Engineer: A strand-borne tryptophan marks this site on the DUF3052 domain-containing protein from Sphingomonas.

The target sequence is: MTMAYSGTSLAETLGLKPGIRCWFHNMPENVRAAIDPEGLSVEEQPTASDGLQCAHLFVTERDRLAREMAALRPLLATNGFIWVSWPQPGATMTTDLSLDIVRDVVRPAGLLESGLCAVDAEWSALKLVNRKD

The starting design, a 90-residue minibinder, is: RVENYTVENPNGDTIRLEAVLPDDSNPDGSQYIEGIYRDADTGKSSYQEADVNPSKTEEEVLALAEEMAEAFSDGEFDTPVELFEAYANR

Modelled complex:
């Protein structure tokens, strides 16, 4: 998994664009600096609200991920998406998450996987989108 | 373990505050308070959470959630964001 900068910015990889209403939860300062949401004119919201277009969660505990996904699911807009980030295998952070565990934990939300990337050397990310049927 | 308080403010808005506590099998797990808010005028909902100082005991976390519920019901704060910011790091 390569860094997002081989011709595509991290913000582009994450689907961020001017005017998108986003909720970032526990986003590390270095990740925030790389995205530069103010320079990109993202409409960052202080809460996750009905009609959520974009959320990016940074989590390290499986039970917390399960609760946060359950809370966000009913708020997600039809065309909205959620990125879940958890520590990479070589990261220094303590975690009980891995890709397979993240997939298991988020499955009850009934969202589709749409992308997988590395945010940086410390964080992986999985993109989840609403079903269109 | 989860304990909750559902309260209404003078405007008719509601919030369900949930204190999430580590259990005996994972005493190092995070502890935090979640808020699920509903605006009486628009009917729209929102979600917040705030970490609680890991040094707090279960009784202290529950007391904090109760204080937040009382402050909300008294109309002390206009928004759930202001409520959570006022009680952050207590």
């Amino acid at each position: 998994m390569t860094m997002a900068y081989s011709g595509t910015s991290l913000a582009e990889t994450l689907g961020l664009k001017p005017g998108i209403r986003c909720w970032f939860h526990n986003m590390p300062e270095n990740v925030r600096a790389a995205i530069d949401p103010e320079g990109l004119s993202v409409e960052e919201q202080p809460t996750a609200s009905d009609g959520l277009q974009c959320a990016h969660l940074f989590v390290t505990e499986r039970d917390r991920l399960a609760r946060e996904m359950a809370a966000l699911r009913p708020l997600l807009a039809t065309n909205g998406f959620i990125w879940v980030s958890w520590p990479q295998p070589g990261a220094t952070m303590t975690t009980d998450l891995s890709l397979d565990i993240v997939r298991d934990v988020v499955r009850p939300a009934g969202l589709l996987e749409s992308g997988l990337c590395a945010v940086d050397a410390e964080w992986s990310a999985l993109k989840l989108v609403n079903r269109k049927d | 373990r989860v304990e909750n308080y559902t309260v209404e403010n003078p405007n008719g808005d509601t919030i369900r505050l949930e204190a999430v506590l580590p259990d005996d099998s994972n005493p190092d797990g995070s502890q935090y308070i979640e808020g699920i808010y509903r605006d009486a005028d628009t009917g729209k909902s929102s979600y917040q959470e705030a970490d609680v100082n890991p040094s707090k005991t279960e009784e202290e976390v529950l007391a904090l959630a109760e204080e937040m519920a009382e402050a909300f019901s008294d109309g002390e704060f206009d928004t759930p964001v202001e409520l959570f910011e006022a009680y952050a790091n207590r």

How do they meet?

Analyst: Nothing here is measured in a lab, and every structure and outcome is a computed prediction. The binder's fourth strand pairs backbone to backbone with a target loop at A48 and D50. Near that loop lie the target's tryptophan, W23, and H25, along with a helix bearing R64, R67, E68 and A71. Each step edits the template, meaning the best design so far.

Engineer: What do V20I, in the binder's second strand, and S46A, in its fourth, do?

Analyst: The variant is predicted to bind about as well, so the template stays. I20 rests against target R67 as valine does, and A46 keeps serine's contact with target S49. Small shifts around target T47 bring no net benefit.

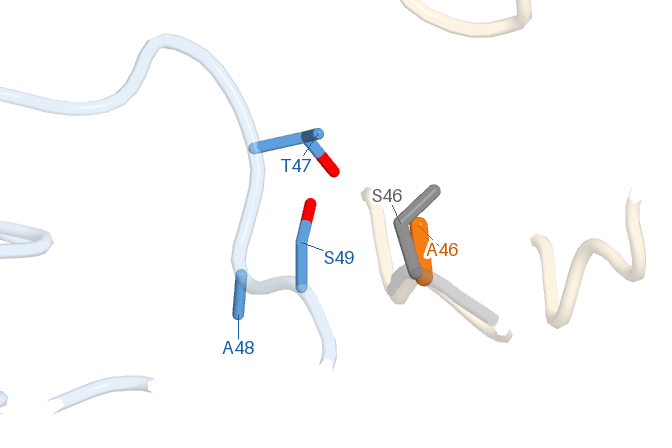
S46A is shown with the old side chain in gray, the new one in orange, and target T47, A48 and S49 in blue. Here and below, any dashes link polar atoms that lie close in one sampled model; the discussion ignores those that don't recur across predictions.

Engineer: And Y47Q, in the fourth strand?

Analyst: It is predicted to bind far worse. The tyrosine lies against target W23 and A71 while its backbone hydrogen-bonds to target A48. With glutamine, the binder has no reliable placement. A smaller, polar side chain probably cannot cover that nonpolar patch.

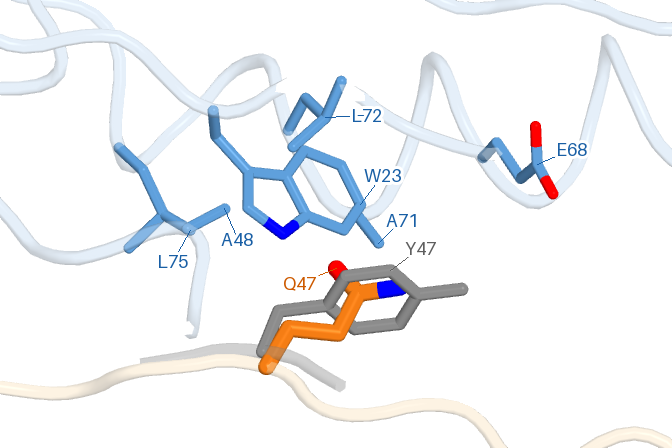
Y47Q is shown with target W23, A48 and A71.

Engineer: What about Y47M?

Analyst: This edit is also predicted to impair binding severely, leaving the docking uncertain. Methionine is hydrophobic, so greasiness alone seems insufficient. Target W23 and A71 may need the broad, rigid face of a ring.

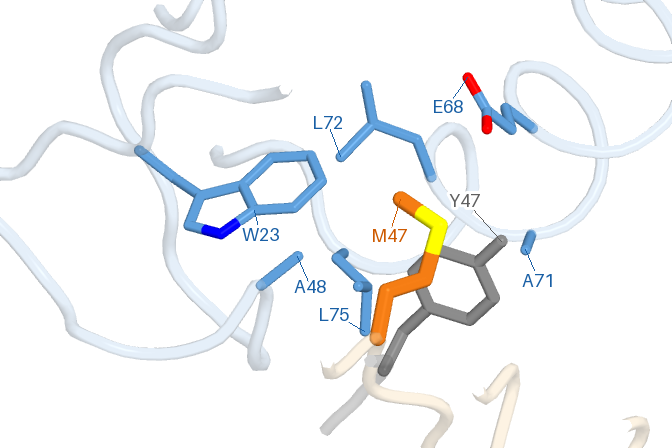
Y47M appears beside target W23, A71 and L75.

Engineer: How do G29L, in a loop, and E49R, in the fourth strand, fare?

Analyst: Together they are predicted to bind much worse, with no dependable bound arrangement. In the template, G29 only grazes target E61, while E49 hydrogen-bonds to target H25 and forms a salt bridge with target R64. Arginine would face R64 with a like charge, a plausible cause, though losing the flexible glycine may also matter.

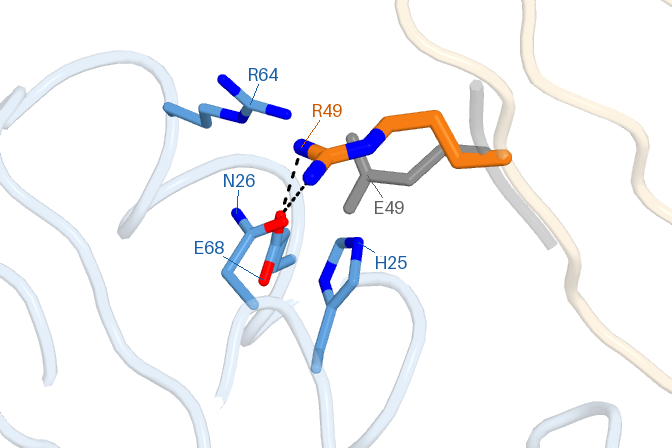
E49R is drawn with target H25, R64 and E68.

Engineer: What happens with S45L and Y47E, both in the fourth strand?

Analyst: They are predicted to impair binding greatly. S45 holds target D50 through backbone hydrogen bonds, and Y47 covers target W23 and A71. The variant's contacts are too uncertain to read. A charge on that nonpolar patch is probably costly, but leucine's share cannot be separated.

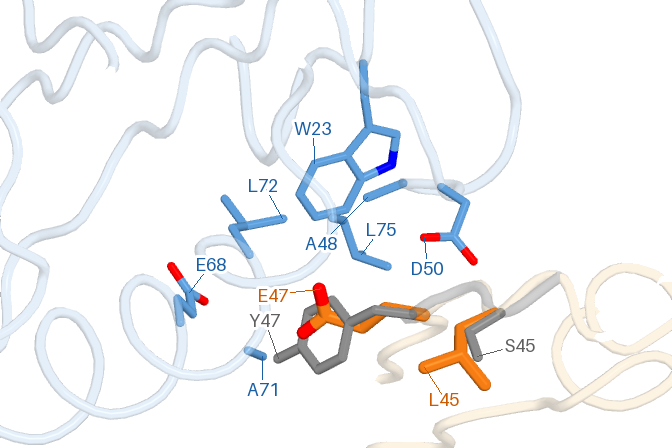
S45L and Y47E are shown near target W23, D50 and A71.

Engineer: And D51E, further along that strand?

Analyst: Predicted binding is essentially unchanged, and the edit is not kept. Either acid makes a salt bridge with target R64, suggesting that the position tolerates extra length when the charge is preserved.

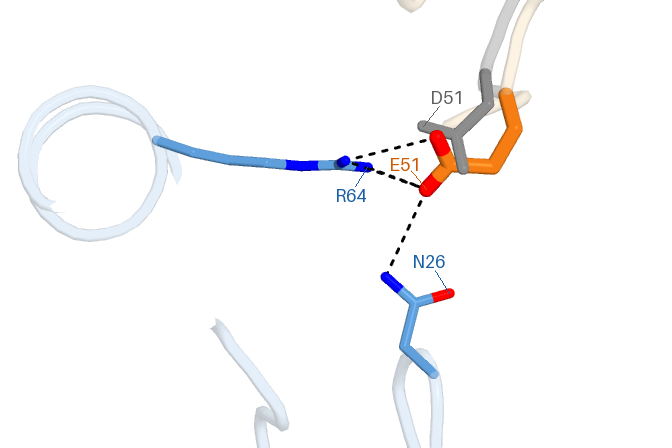
D51E appears with target N26 and R64.

Engineer: What about the neighbouring edits Y47V and Q48H?

Analyst: That design is predicted to bind far worse and finds no convincing position on the target. Valine suits a strand, but probably lacks tyrosine's reach toward target W23 and A71. Binder Q48 normally leans on target T47, so histidine could add to the loss.

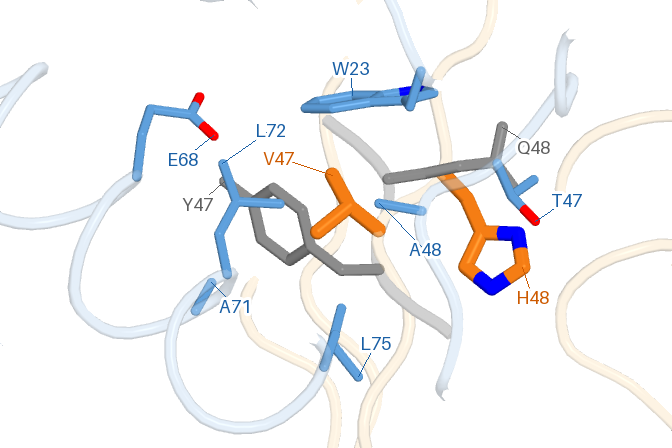
Y47V and Q48H are drawn with target W23, T47 and A71.

Engineer: How does Y32Q, in the third strand, do?

Analyst: It is predicted to bind worse. Glutamine still lies against target R64 and adds a hydrogen bond to target R67. However, binder E18 loses its salt bridge to R67, and binder S30 loses its backbone hydrogen bond to target E61 and its bond to R64. The ring may help hold these arginines where other partners can reach them.

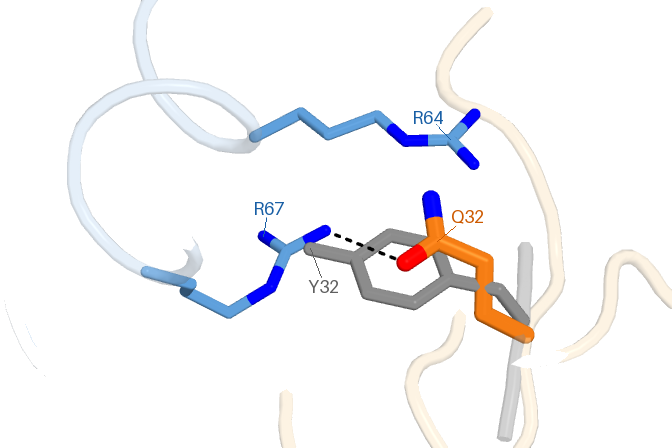
Y32Q is shown with target R64 and R67.

Engineer: What comes of V2W, in the first strand, with D51Y?

Analyst: The pair is predicted to impair binding sharply, and no trustworthy complex emerges. V2 only brushes target R67, whereas D51 pairs with target R64. Tyrosine removes that charge pairing and both edits add bulk, so either could be responsible.

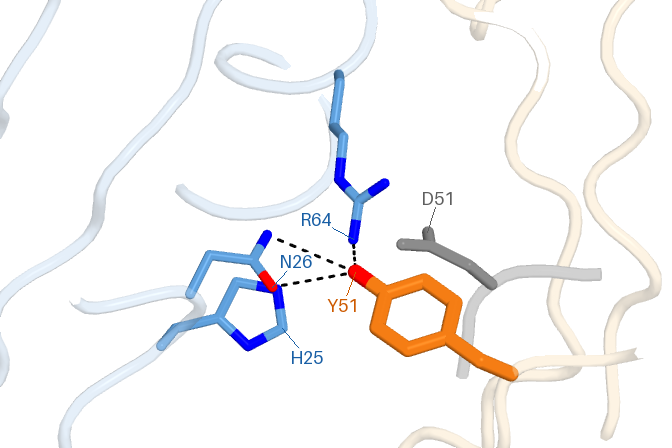
D51Y appears beside target H25, N26 and R64.

Engineer: And V2D with D51S?

Analyst: This variant is predicted to bind worse. D2 gains a salt bridge to target R67, while S51 gives up the bridge to target R64 and has no lasting target contact. An acid facing R64 may be worth more than another facing R67, although aspartate could also weaken the binder's first strand.

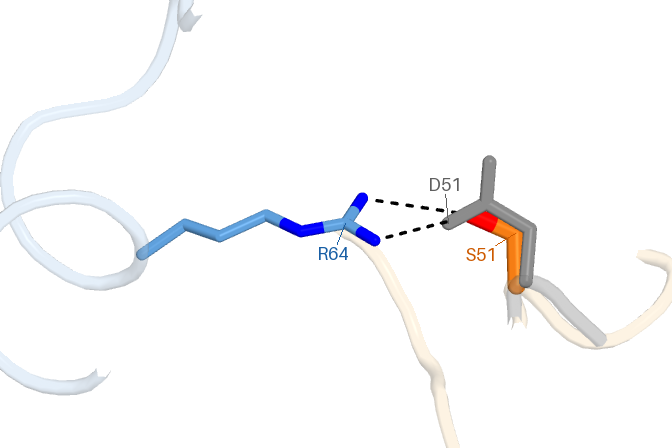
D51S is drawn with target R64.

Engineer: What do Y47S and E49Q do together?

Analyst: They are predicted to impair binding heavily, leaving the binder's placement unresolved. Serine removes the ring that covers target W23 and A71. Glutamine could still hydrogen-bond to target H25, but cannot make a salt bridge with target R64. This step does not separate those losses.

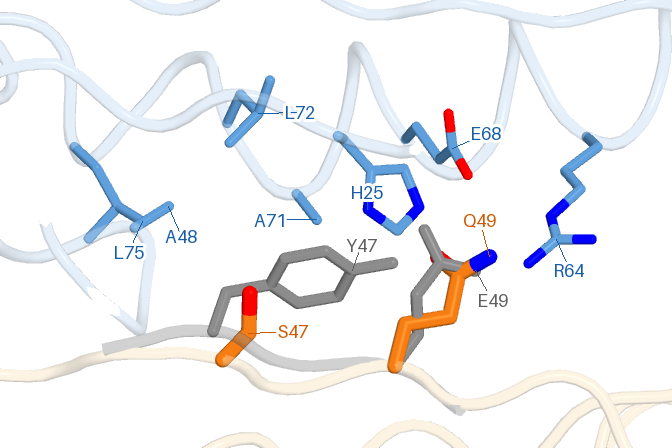
Y47S and E49Q are shown with target H25, R64 and A71.

Engineer: How about the loop edit S30D with E49R?

Analyst: The design is predicted to bind much worse, with no credible docking. In the template, S30 hydrogen-bonds to target E61 and R64. Aspartate may repel E61, just as arginine at binder position 49 may repel R64. Any attraction between that new arginine and nearby target E68 apparently fails to compensate.

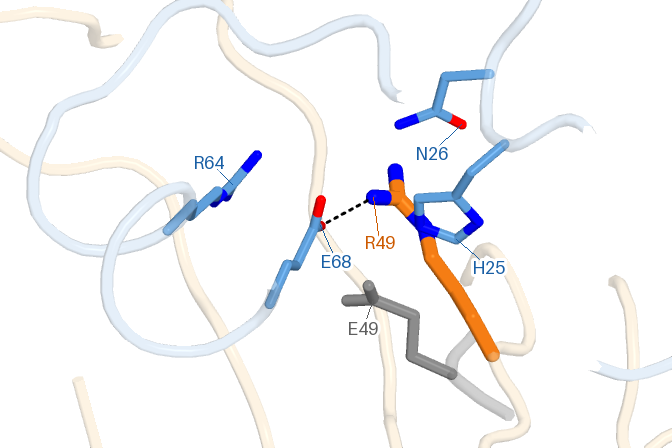
E49R appears among target H25, N26, R64 and E68.

Engineer: And S46Y with Y47S?

Analyst: This combination is predicted to bind far worse, and its bound geometry is uncertain. Neighbouring strand side chains point in opposite directions, so a tyrosine at binder position 46, beside target S49, is unlikely to replace the one facing target W23 and A71.

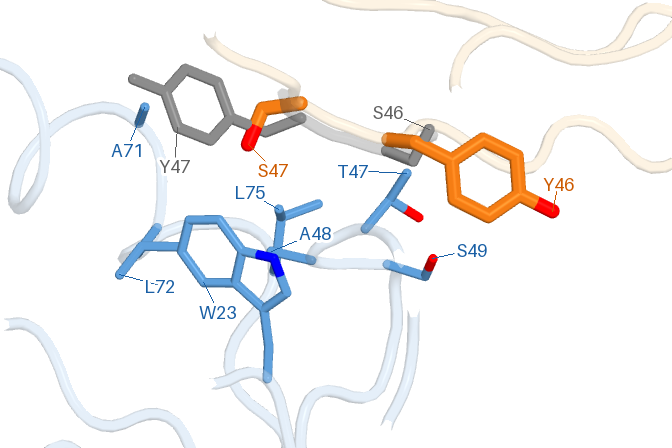
S46Y and Y47S are drawn with target W23, S49 and A71.

Engineer: What does S46I do alone?

Analyst: It is predicted to impair binding severely, with no settled fit to the target. Serine sits against target S49, amid the backbone pairing. Since alanine is tolerated there alongside V20I, the likely problem is that branched isoleucine crowds the target loop.

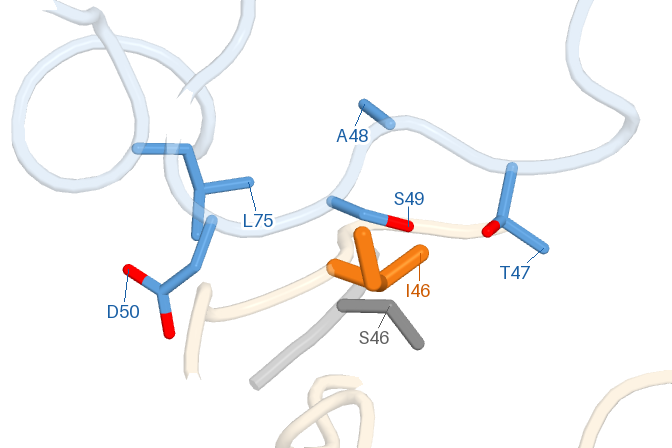
S46I is shown near target A48, S49 and D50.

Engineer: What does S45R do alone?

Analyst: It is predicted to bind far better, and this design becomes the template. Arginine keeps serine's backbone hydrogen bonds to target D50 and adds a salt bridge with it. It also lies along target D50 and L75 and hydrogen-bonds to the backbone of target P74. Its long stem and charged tip appear to suit a spot where an acid adjoins nonpolar surface.

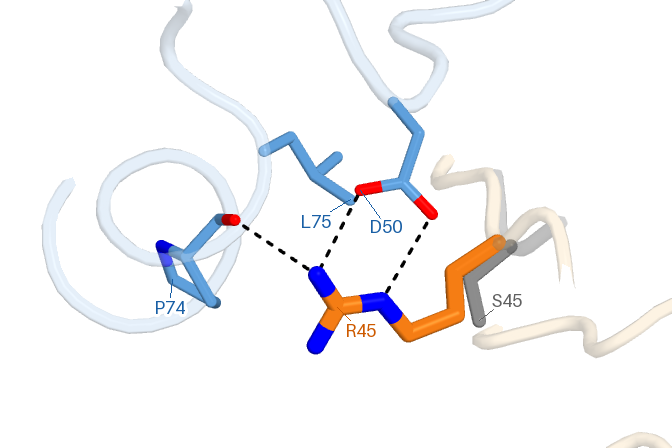
S45R appears with target D50, P74 and L75.

Engineer: How do N26S, in a binder loop, and E49H fare?

Analyst: Against the new template, they are predicted to bind much worse. Binder position 26 only skims the target before and after. H49 touches target H25 and hydrogen-bonds to target R64, but glutamate's salt bridge and its hydrogen bond to H25 are gone. Binder S30 also loses hydrogen bonds, while binder P27 and D28 gain contacts. Losing the acid may outweigh relief from repulsion by target E68, though the loop edit could contribute.

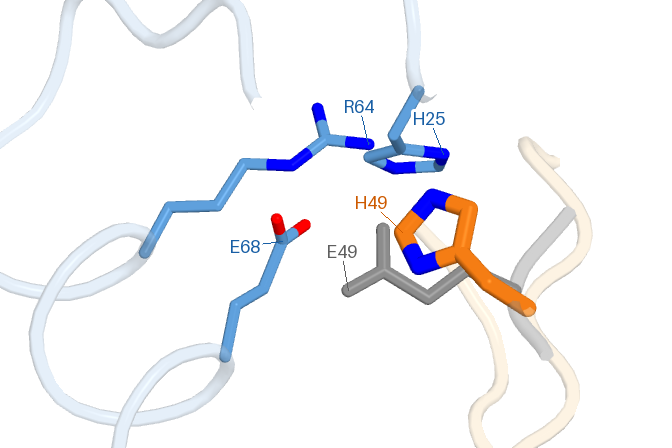
E49H is drawn with target H25, R64 and E68.

Engineer: What about G29N and S30N in the loop?

Analyst: They are predicted to impair binding greatly. Binder position 29 stays at the fringe of target E61, while N30 loses serine's hydrogen bonds to target E61 and R64. The short hydroxyl may fit there better than an amide, or glycine may allow the loop shape that presents it.

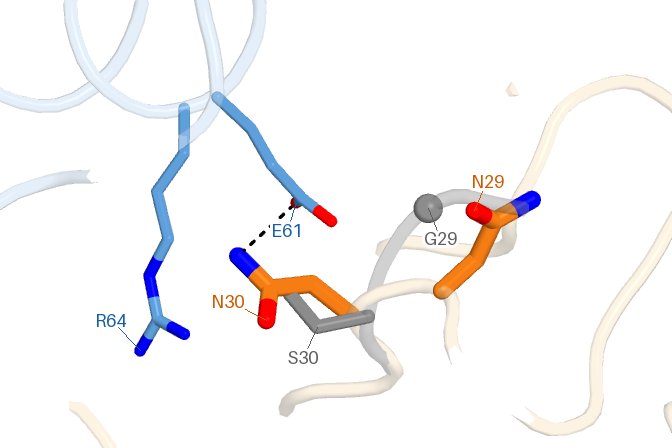
G29N and S30N are shown beside target E61 and R64.

Engineer: And V20A with I36H, in the second and third strands?

Analyst: The pair is predicted to improve binding, and both join R45 in the template. Alanine largely withdraws from target R67, while histidine just reaches target A71, where isoleucine has no stable contact. These faint contacts do not explain the gain, and neither edit can take sole credit.

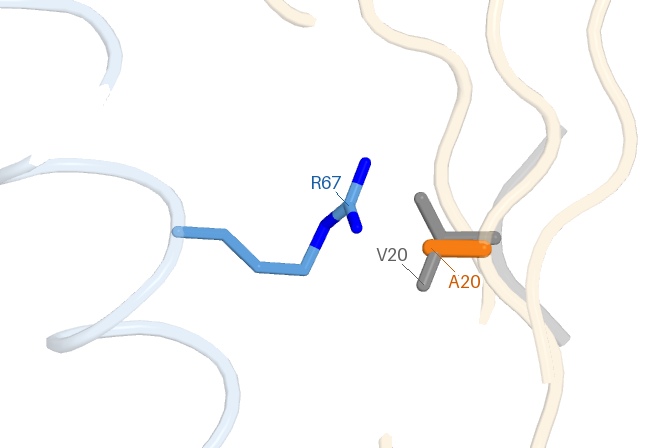
V20A appears with target R67.

Engineer: What do D28N, in the loop, and E34M, in the third strand, do?

Analyst: The variant is predicted to bind better, so both are carried forward. Binder position 28 has no consistent target contact either way. M34 trades glutamate's salt bridge with target R67 for packing against it, and binder H36 now settles onto target A71. Methionine may suit the arginine's hydrocarbon stem, but removing the loop's charge could also help.

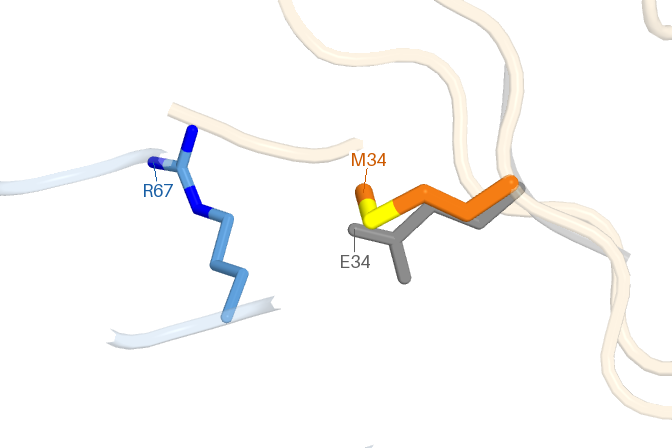
E34M is drawn with target R67.

Engineer: Which design is best overall?

Analyst: The one carrying V20A, D28N, E34M, I36H and S45R. It is predicted to bind far better than the start, with a confidently modelled interface.

Its sequence is: RVENYTVENPNGDTIRLEAALPDDSNPNGSQYIMGHYRDADTGKRSYQEADVNPSKTEEEVLALAEEMAEAFSDGEFDTPVELFEAYANR

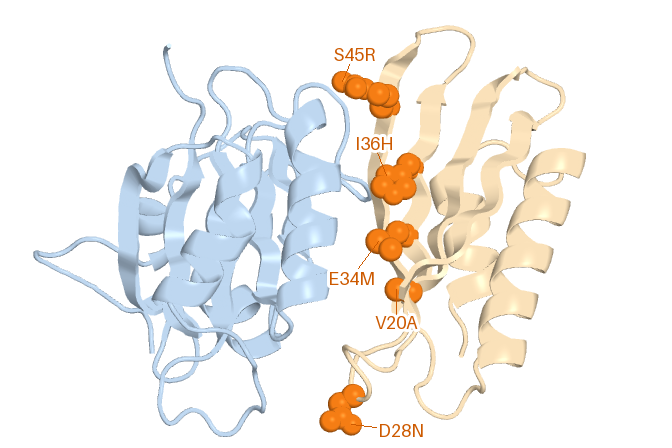
The whole final complex shows the target in pale blue and the binder in pale orange, with side chains that differ from the start as orange spheres.

Engineer: So what does this target want from a binder?

Analyst: The predictions favor a strand paired with target A48 and D50. On it, they favor arginine at binder position 45, reaching target D50, P74 and L75, a small residue at 46, and tyrosine at 47 against target W23 and A71. Single edits support each of those choices.

Around target R64, they favor binder Y32, the native G29 and S30, and acids at 49 and 51, with either acid serving at 51. Near target R67 and A71, they favor binder A20, M34 and H36, accompanied by N28 in the loop. Apart from Y32 and the acid swap, those preferences rest on paired edits and are less certain.

They disfavor replacing either interface tyrosine with the side chains tried, adding bulk at binder position 46, disturbing the hydrogen bonds of binder S30, and neutralizing or reversing the charges that face target R64.